The binder covers a surface of the Fusobacterium phage head-tail adaptor made up of the N-terminal helix, several strands and nearby loops. It is an 85-residue minibinder that meets this surface with its first and third helices. All structures and binding outcomes described here are computed predictions, not measurements.

Target sequence: MNHKAVLERTYIATAKVYGYEKVKEKGITKNKEIVLIEQLKCRIDYETITGTEQGNLGKVYQQVILFCNPDIRIPPNSKIEVTQLGRTETYWSSGKPAVYSSHQEIILQVKEVA

Starting binder sequence: NEEASELSRAFNEATRETIDLFIEVLLELKDEDLIKLAKEIARAREKVDRLEARGGGASEEEFEEALKKLNRLKRRALRAIDRSQ

Computed backbone of the complex, before any changes:
Amino acid sequence: MNHKAVLERTYIATAKVYGYEKVKEKGITKNKEIVLIEQLKCRIDYETITGTEQGNLGKVYQQVILFCNPDIRIPPNSKIEVTQLGRTETYWSSGKPAVYSSHQEIILQVKEVA
Amino acid sequence: NEEASELSRAFNEATRETIDLFIEVLLELKDEDLIKLAKEIARAREKVDRLEARGGGASEEEFEEALKKLNRLKRRALRAIDRSQ
């Protein structure tokens, strides 16, 4: 039984994944946003974690996690626009993904408003 | 902080929808251990729903503990799926 394909049935979201590449404009090197993945099949889920793993002893909060096919490569600090259940939200990938044989899990950060 | 509260509420709703799909998938795998876990997850989800419906009648601590149990069961199921391959 193909457990990857079975879990993919829960991937009701699509995501657009961005990266950056260095370009030179008018003699100045800039980071230009590029699209790495146009439509990533995935899902967003939330898990409660303890503050000790987040450096805040005793504090409990929710963490946003993206689930997708384990063969997909998403660099850290990638901008990810996820559309799930008619809602589109922007996140940034954080840390090293947890990769399993049937799926992978990527922690998402919500962009702070400056 | 109304915007943060509304965002958290929307995230909780999306989580509930994906749990229902996850339960469906677990039941369809026809593995005895995964079916048992799917039933435990369904019961844990029902408890979360009941506590939320009680509103102020349920303590924040009770609600958080029910969510933690649901997350632990989801993790057990994911590990079991990965090991059964």

Each trial makes one or two replacements in the parent sequence, meaning the best binder so far. Target residues are identified as such, and all other residues belong to the binder.

## Trial 1: Thr15 and Glu24

With Thr15 to Ile and Glu24 to Asp, the variant is predicted to bind about as strongly as the parent sequence, which is retained. Both sites are on helix 1. Ile15, like the threonine, only grazes target Asp45 and Tyr46. The shorter Asp24 loses the salt bridge to target Arg9, while a new one between Glu6 and target Arg87 may compensate.

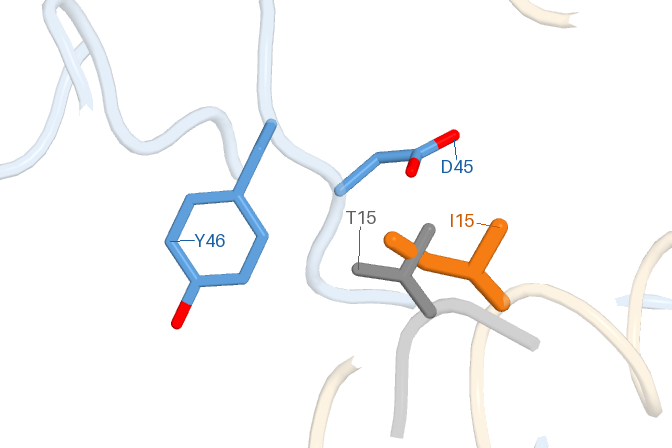
Thr15 to Ile beside target Asp45 and Tyr46, with the old side chain gray, the new one orange and target residues blue. Throughout, dashed lines are the polar contacts of just the one model drawn; only those that persist from model to model count as bonds in the text.

## Trial 2: Ala4 and Glu64

The variant with Ala4 to Phe and Glu64 to Gln is expected to bind more strongly, and both replacements carry forward. Position 4, on helix 1, has no stable contact before or after. On helix 3, Glu64 only brushes target Val60, whereas Gln64 rests against target Thr48 and Val60. A neutral amide may suit this uncharged patch better, though the two replacements are not tested separately.

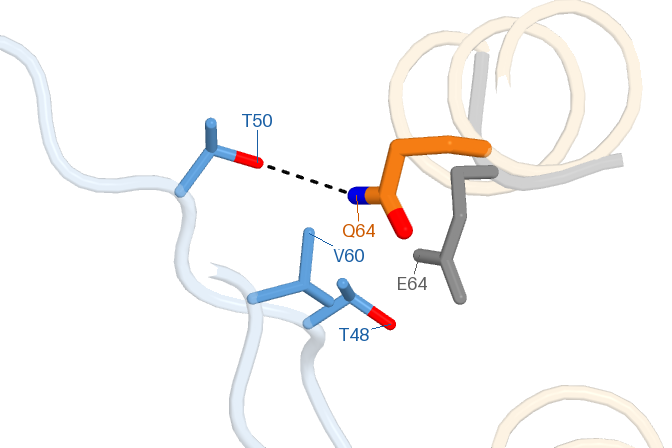
Glu64 to Gln, with target Thr48, Thr50 and Val60.

## Trial 3: Asn71 and Ile81

After Asn71 to Asp and Ile81 to Val, predicted binding is far better than that of the parent sequence, and both helix 3 replacements are kept. Asp71 stays against target Glu47 and adds a hydrogen bond to the backbone of target Thr48, a role that suits a carboxylate. The smaller Val81 still meets target His3 and Leu7, and its backbone hydrogen-bonds to that histidine.

On helix 1, Ala14 gains contact with target Gln84 and Leu85, and Glu17 moves from target Leu85 to Ile12. The binder may settle better as a whole, through either replacement or both.

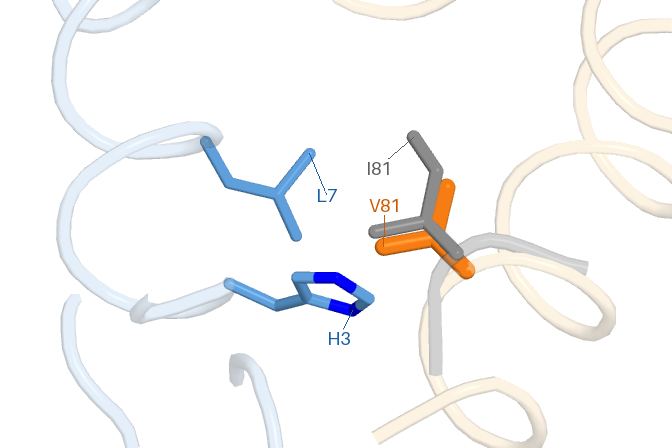
Ile81 to Val, with target His3 and Leu7.

## Trial 4: Leu21 and Gln85

If you change Leu21 to Val and Gln85 to His, predicted binding drops sharply. On helix 1, Val21 keeps the leucine's contact with target Thr10 and adds target Ile12, but neighboring Thr18 and Phe22 lose target Ile12 and Leu7, respectively. At the binder's tip, His85 gives up the glutamine's packing against target His3 and only skims target Met1. Either disturbance could be costly.

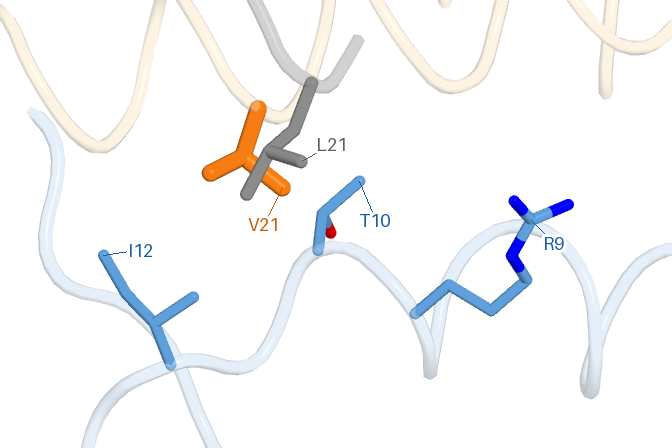
Leu21 to Val, with target Arg9, Thr10 and Ile12.

## Trial 5: Val25

The binder bearing Val25 to Arg is predicted to stick far worse than the parent sequence. Val25, on helix 1, sits against target Val6 and Arg9. The variant cannot be placed reliably, so its contacts are unknown. A long, positive side chain probably fits poorly in a small hydrophobic site beside another arginine.

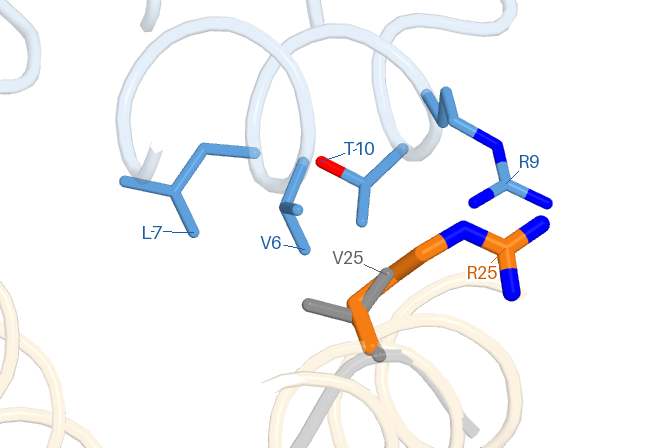
Val25 to Arg, with target Val6, Leu7, Arg9 and Thr10.

## Trial 6: Glu13 and Glu17

With Glu13 to Leu and Glu17 to Pro, computed binding strength is far lower than for the parent sequence. Position 13 loses its faint contact with target Leu85. Position 17 leaves target Ile12 and only grazes target Leu85, while Ala14 and Gln64 also lose packing. Proline lacks a backbone amide hydrogen and may distort helix 1, although the leucine could contribute too.

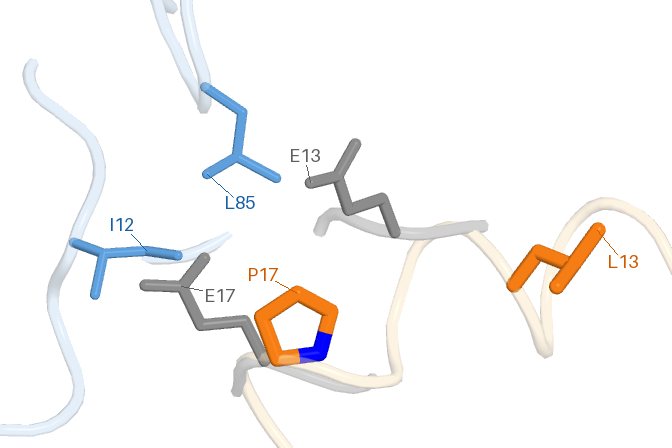
Glu17 to Pro and Glu13 to Leu, with target Ile12 and Leu85.

## Trial 7: Ala10 and Asp82

The variant with Ala10 to Leu and Asp82 to Leu is predicted to bind far less strongly than the parent sequence, with no reliable bound arrangement. Ala10, on helix 1, lies at the fringe of target Tyr46 and Gln62. Asp82, on helix 3, hydrogen-bonds to the backbones and side chains of target Ser101 and Ser102. A leucine side chain cannot make these bonds, which is a likely cause, but added bulk at position 10 may also matter.

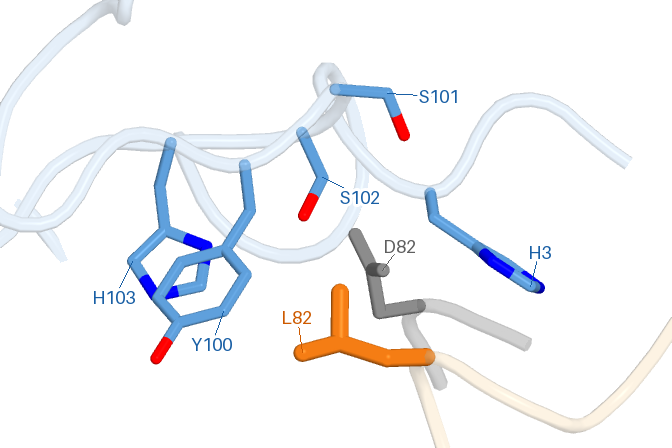
Asp82 to Leu, with target His3, Tyr100, Ser101, Ser102 and His103.

## Trial 8: Lys68 and Asp71

The variant with Lys68 to Val and Asp71 to Gly is expected to bind less strongly. Val68 still leans on target Thr48 but lacks the lysine's hydrogen bond to target Thr50. Gly71 loses both the packing against target Glu47 and the bond to the backbone of target Thr48. Leu67 gains contact with that threonine, apparently too little to compensate, and glycine may also loosen helix 3.

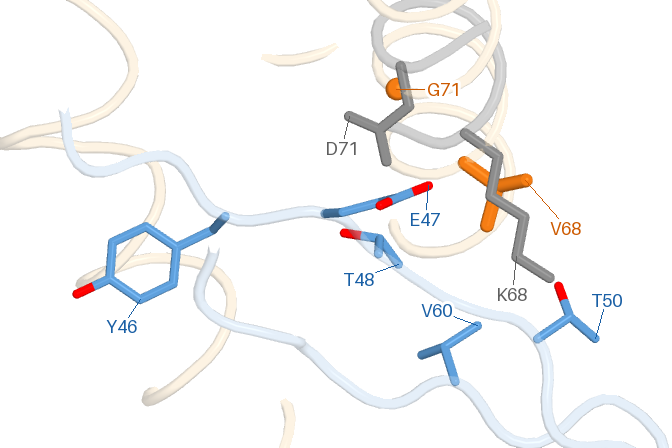
Lys68 to Val and Asp71 to Gly, with target Glu47, Thr48 and Thr50.

## Trial 9: Asn12 and Lys68

After Asn12 to Tyr and Lys68 to Phe, modelled binding is on par with that of the parent sequence, and neither is kept. Position 12 loses a marginal contact with target Tyr46. Phe68 leaves target Thr48 and merely brushes target Thr50, without the lysine's hydrogen bond. Ala14 and Glu17 also lose packing, but Phe4 now meets target Val60, Tyr61 and Gln62, perhaps balancing the losses.

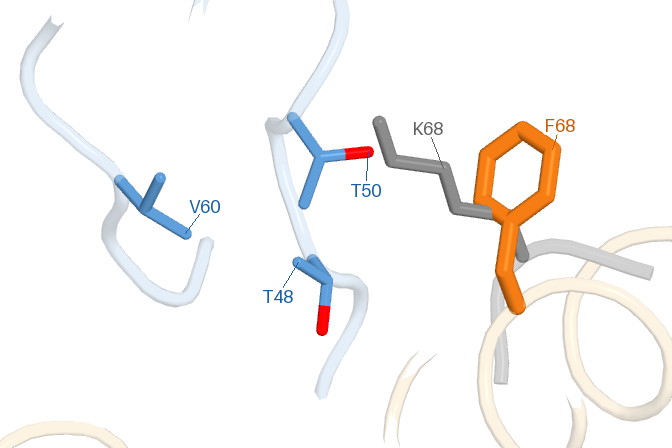
Lys68 to Phe, with target Thr48, Thr50 and Val60.

## Trial 10: Ala14 and Arg75

If you change Ala14 to His and Arg75 to Leu, predicted binding goes down. On helix 1, position 14 trades target Gln84 and Leu85 for packing and a hydrogen bond with target Tyr46. On helix 3, Leu75 cannot form the arginine's salt bridges to target Glu47 and Glu105. Removing the positive charge from this acidic patch may outweigh the new contacts along helix 1.

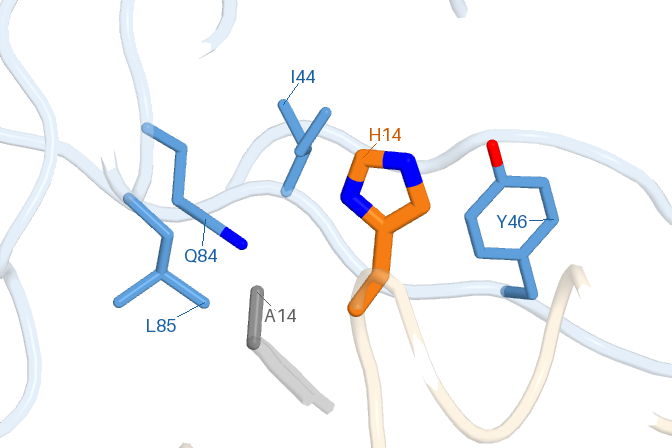
Ala14 to His, with target Ile44, Tyr46, Gln84 and Leu85.

## Trial 11: Ser84 and Gln85

The binder bearing Ser84 to Thr and Gln85 to Leu is predicted to stick far worse than the parent sequence. Leu85 lies against target His3 as the glutamine does, but Thr84 loses the serine's hydrogen bond to it. Val81 also loses both its packing and its backbone bond there. The end of helix 3 seems to need a precise fit around this histidine, which either replacement could upset.

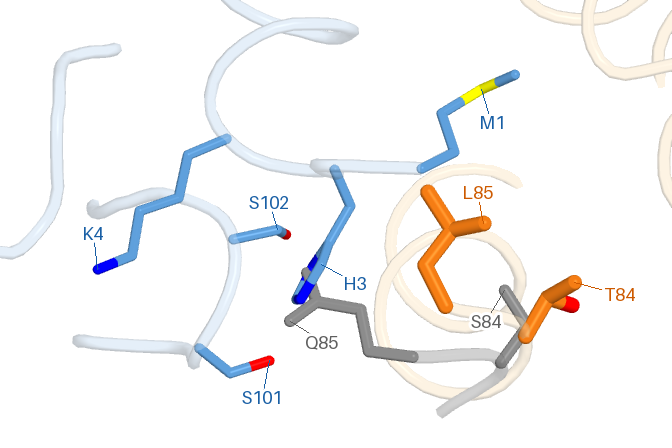
Gln85 to Leu and Ser84 to Thr, with target Met1, His3, Lys4, Ser101 and Ser102.

## Trial 12: Ala14 and Arg79

With Ala14 to Phe and Arg79 to Ala, computed binding strength is lower than for the parent sequence. Phe14 reaches target Ile44, Tyr46 and Arg87 in place of target Gln84 and Leu85, and Glu17 shifts off target Ile12. Position 79 has no lasting contact in either form. As with histidine, a ring at position 14 may alter how helix 1 sits, but neither ring is tested alone.

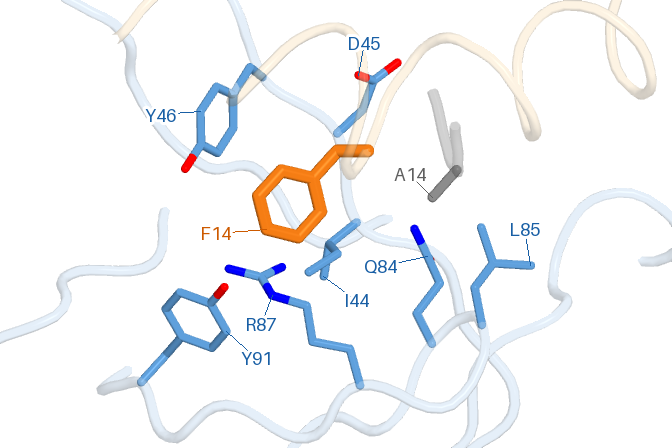
Ala14 to Phe, with target Ile44, Tyr46, Gln84, Leu85 and Arg87.

## Trial 13: Leu78

The Leu78 to Ile variant is predicted to bind far less strongly than the parent sequence. From helix 3, Leu78 spans target Leu7, Phe67 and His103. Ile78 keeps the two rings but misses target Leu7, as Phe22 now does too. Both isomers are hydrophobic, so shape is the likely issue: isoleucine branches closer to the backbone and fills the site differently.

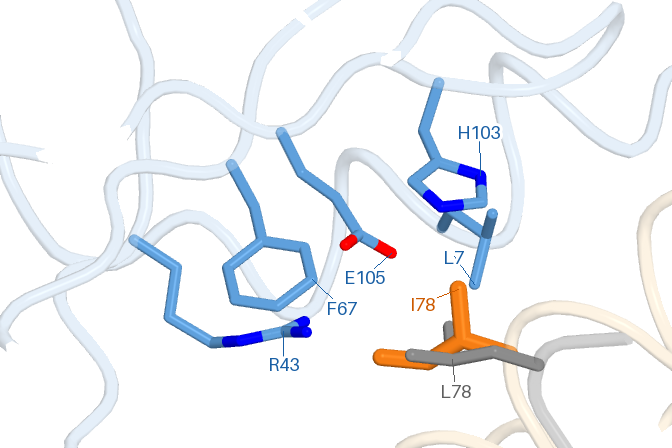
Leu78 to Ile, with target Leu7, Phe67 and His103.

## Trial 14: Glu24 and Arg79

The variant with Glu24 to His and Arg79 to Tyr is expected to bind less strongly. Position 24 only skims target Arg9 in both designs, position 79 remains without a stable partner, and Ala14 loses target Gln84. These contacts do not readily explain the result, though removing a negative charge near target Arg9 may play a part.

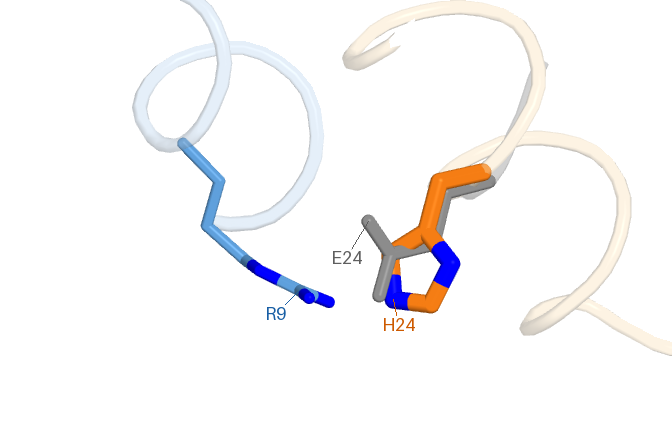
Glu24 to His, with target Arg9.

## Trial 15: Phe11

After Phe11 to Asn, predicted binding is better than that of the parent sequence, and the replacement carries forward. Phe11 contacts target Tyr46 in the starting design but has no stable partner by this stage. Asn11 rests on that tyrosine and hydrogen-bonds to target Gln62. Phe4 gains packing against target Thr48, Val60 and Tyr61, while Ala14 loses target Gln84 and Leu85. The small polar side chain may let the beginning of helix 1 sit closer.

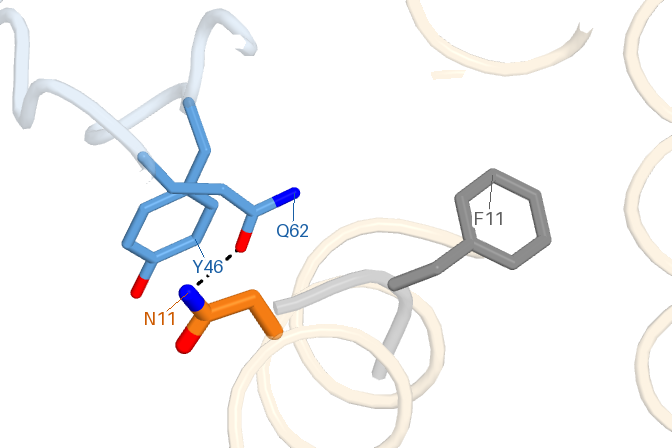
Phe11 to Asn, with target Tyr46 and Gln62.

## Trial 16: Leu29 and Leu67

If you change Leu29 to Val and Leu67 to Phe, predicted binding goes down. Position 29, on helix 1, still meets target Met1 and Val6, and position 67, on helix 3, still grazes target Thr48 and Gln62, so the local contacts explain little. The cost may be indirect: Phe4 loses target Gln62 and Val81 loses its backbone bond to target His3, although Asp71 gains a bond to target Thr48.

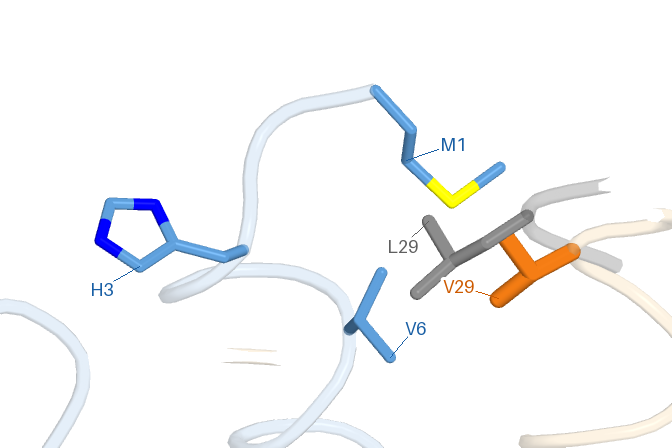
Leu29 to Val, with target Met1, His3 and Val6.

## Trial 17: Leu21 and Val81

The binder bearing Leu21 to Glu and Val81 to Lys is predicted to stick far worse than the parent sequence, and it sits differently on the target. Position 21 leaves target Thr10 for target Val6 and a salt bridge with target Arg9. Lys81 still touches target His3 and bonds to target Ser101, but lacks the valine's backbone bond and its contact with target Leu7. The new polar contacts seem a poor exchange for hydrophobic packing.

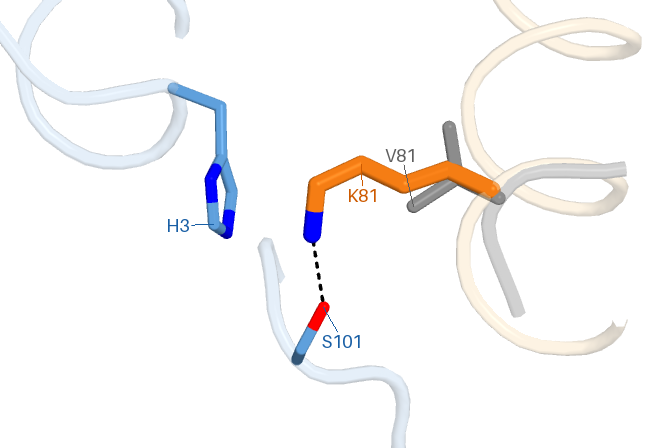
Val81 to Lys, with target His3 and Ser101 and the old binder laid onto the new pose.

## Trial 18: Leu7 and Arg75

With binder Leu7 to Gln and Arg75 to Lys, computed binding strength is higher than for the parent sequence, and both are kept. Position 7, on helix 1, only brushes target Gln62 either way. Lys75 loses the salt bridge to target Glu105 but keeps the one to target Glu47 and also lies against that residue. The backbone of Ala14 gains a hydrogen bond to target Gln84. These new contacts may help, but neither replacement can be credited alone.

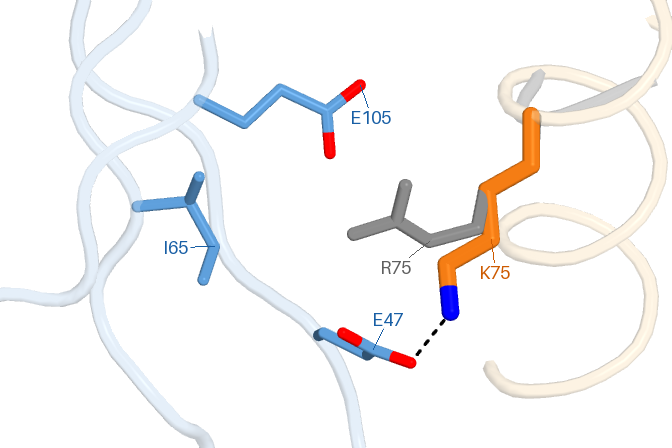
Arg75 to Lys, with target Glu47, Ile65 and Glu105.

## Trial 19: Phe4 and Val81

With Phe4 to Tyr and Val81 to Leu, the variant is predicted to bind less strongly than the parent sequence. Tyr4 keeps target Val60 and Tyr61 but loses target Thr48 and Gln62, while Leu81 preserves the valine's contacts. Ala14 loses its bond to target Gln84, although Asn11 and Asp71 gain contacts. The added hydroxyl may displace the ring, or the larger leucine may shift the fit.

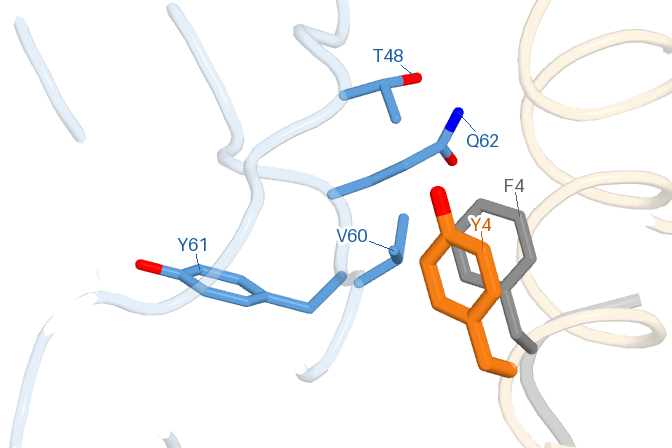
Phe4 to Tyr, with target Thr48, Val60, Tyr61 and Gln62.

## The resulting design

The best design comes from trial 18 and is predicted to bind far better than the starting binder, with a confidently modelled interface. It carries Ala4 to Phe, Leu7 to Gln, Phe11 to Asn, Glu64 to Gln, Asn71 to Asp, Arg75 to Lys and Ile81 to Val.

Final binder sequence: NEEFSEQSRANNEATRETIDLFIEVLLELKDEDLIKLAKEIARAREKVDRLEARGGGASEEEFQEALKKLDRLKKRALRAVDRSQ

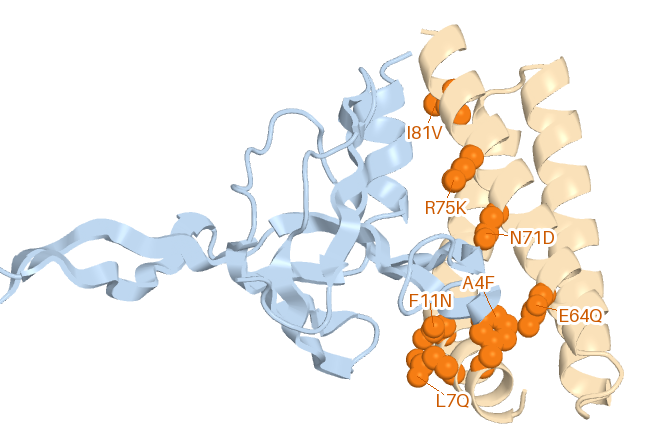
The final complex, with the target pale blue, the binder pale orange and side chains that differ from the start as orange spheres.

## What this target wants

Around the target's N-terminal helix, the predictions favor closely fitted hydrophobic side chains on the binder: Leu21, Phe22, Val25, Leu29, Leu78 and Val81. Beside them, they favor small hydrogen-bonding groups, with Asp82 facing target Ser101 and Ser102, and Ser84 facing target His3.

Along the target's strands, the favored pattern is more polar. Asn11 bonds to target Gln62, Asp71 bonds to the backbone of target Thr48, and the positive Lys74 and Lys75 pair with target Asp45 and Glu47. Phe4 adds aromatic packing around target Val60 and Tyr61.

Single replacements give the clearest guidance: the predictions prefer Asn to Phe at binder position 11, Val to Arg at 25, and Leu to Ile at 78. Paired replacements argue more tentatively for avoiding rings at 14, proline at 17, charges at 21 and 81, glycine at 71, and leucine in place of the charged side chains at 75 and 82.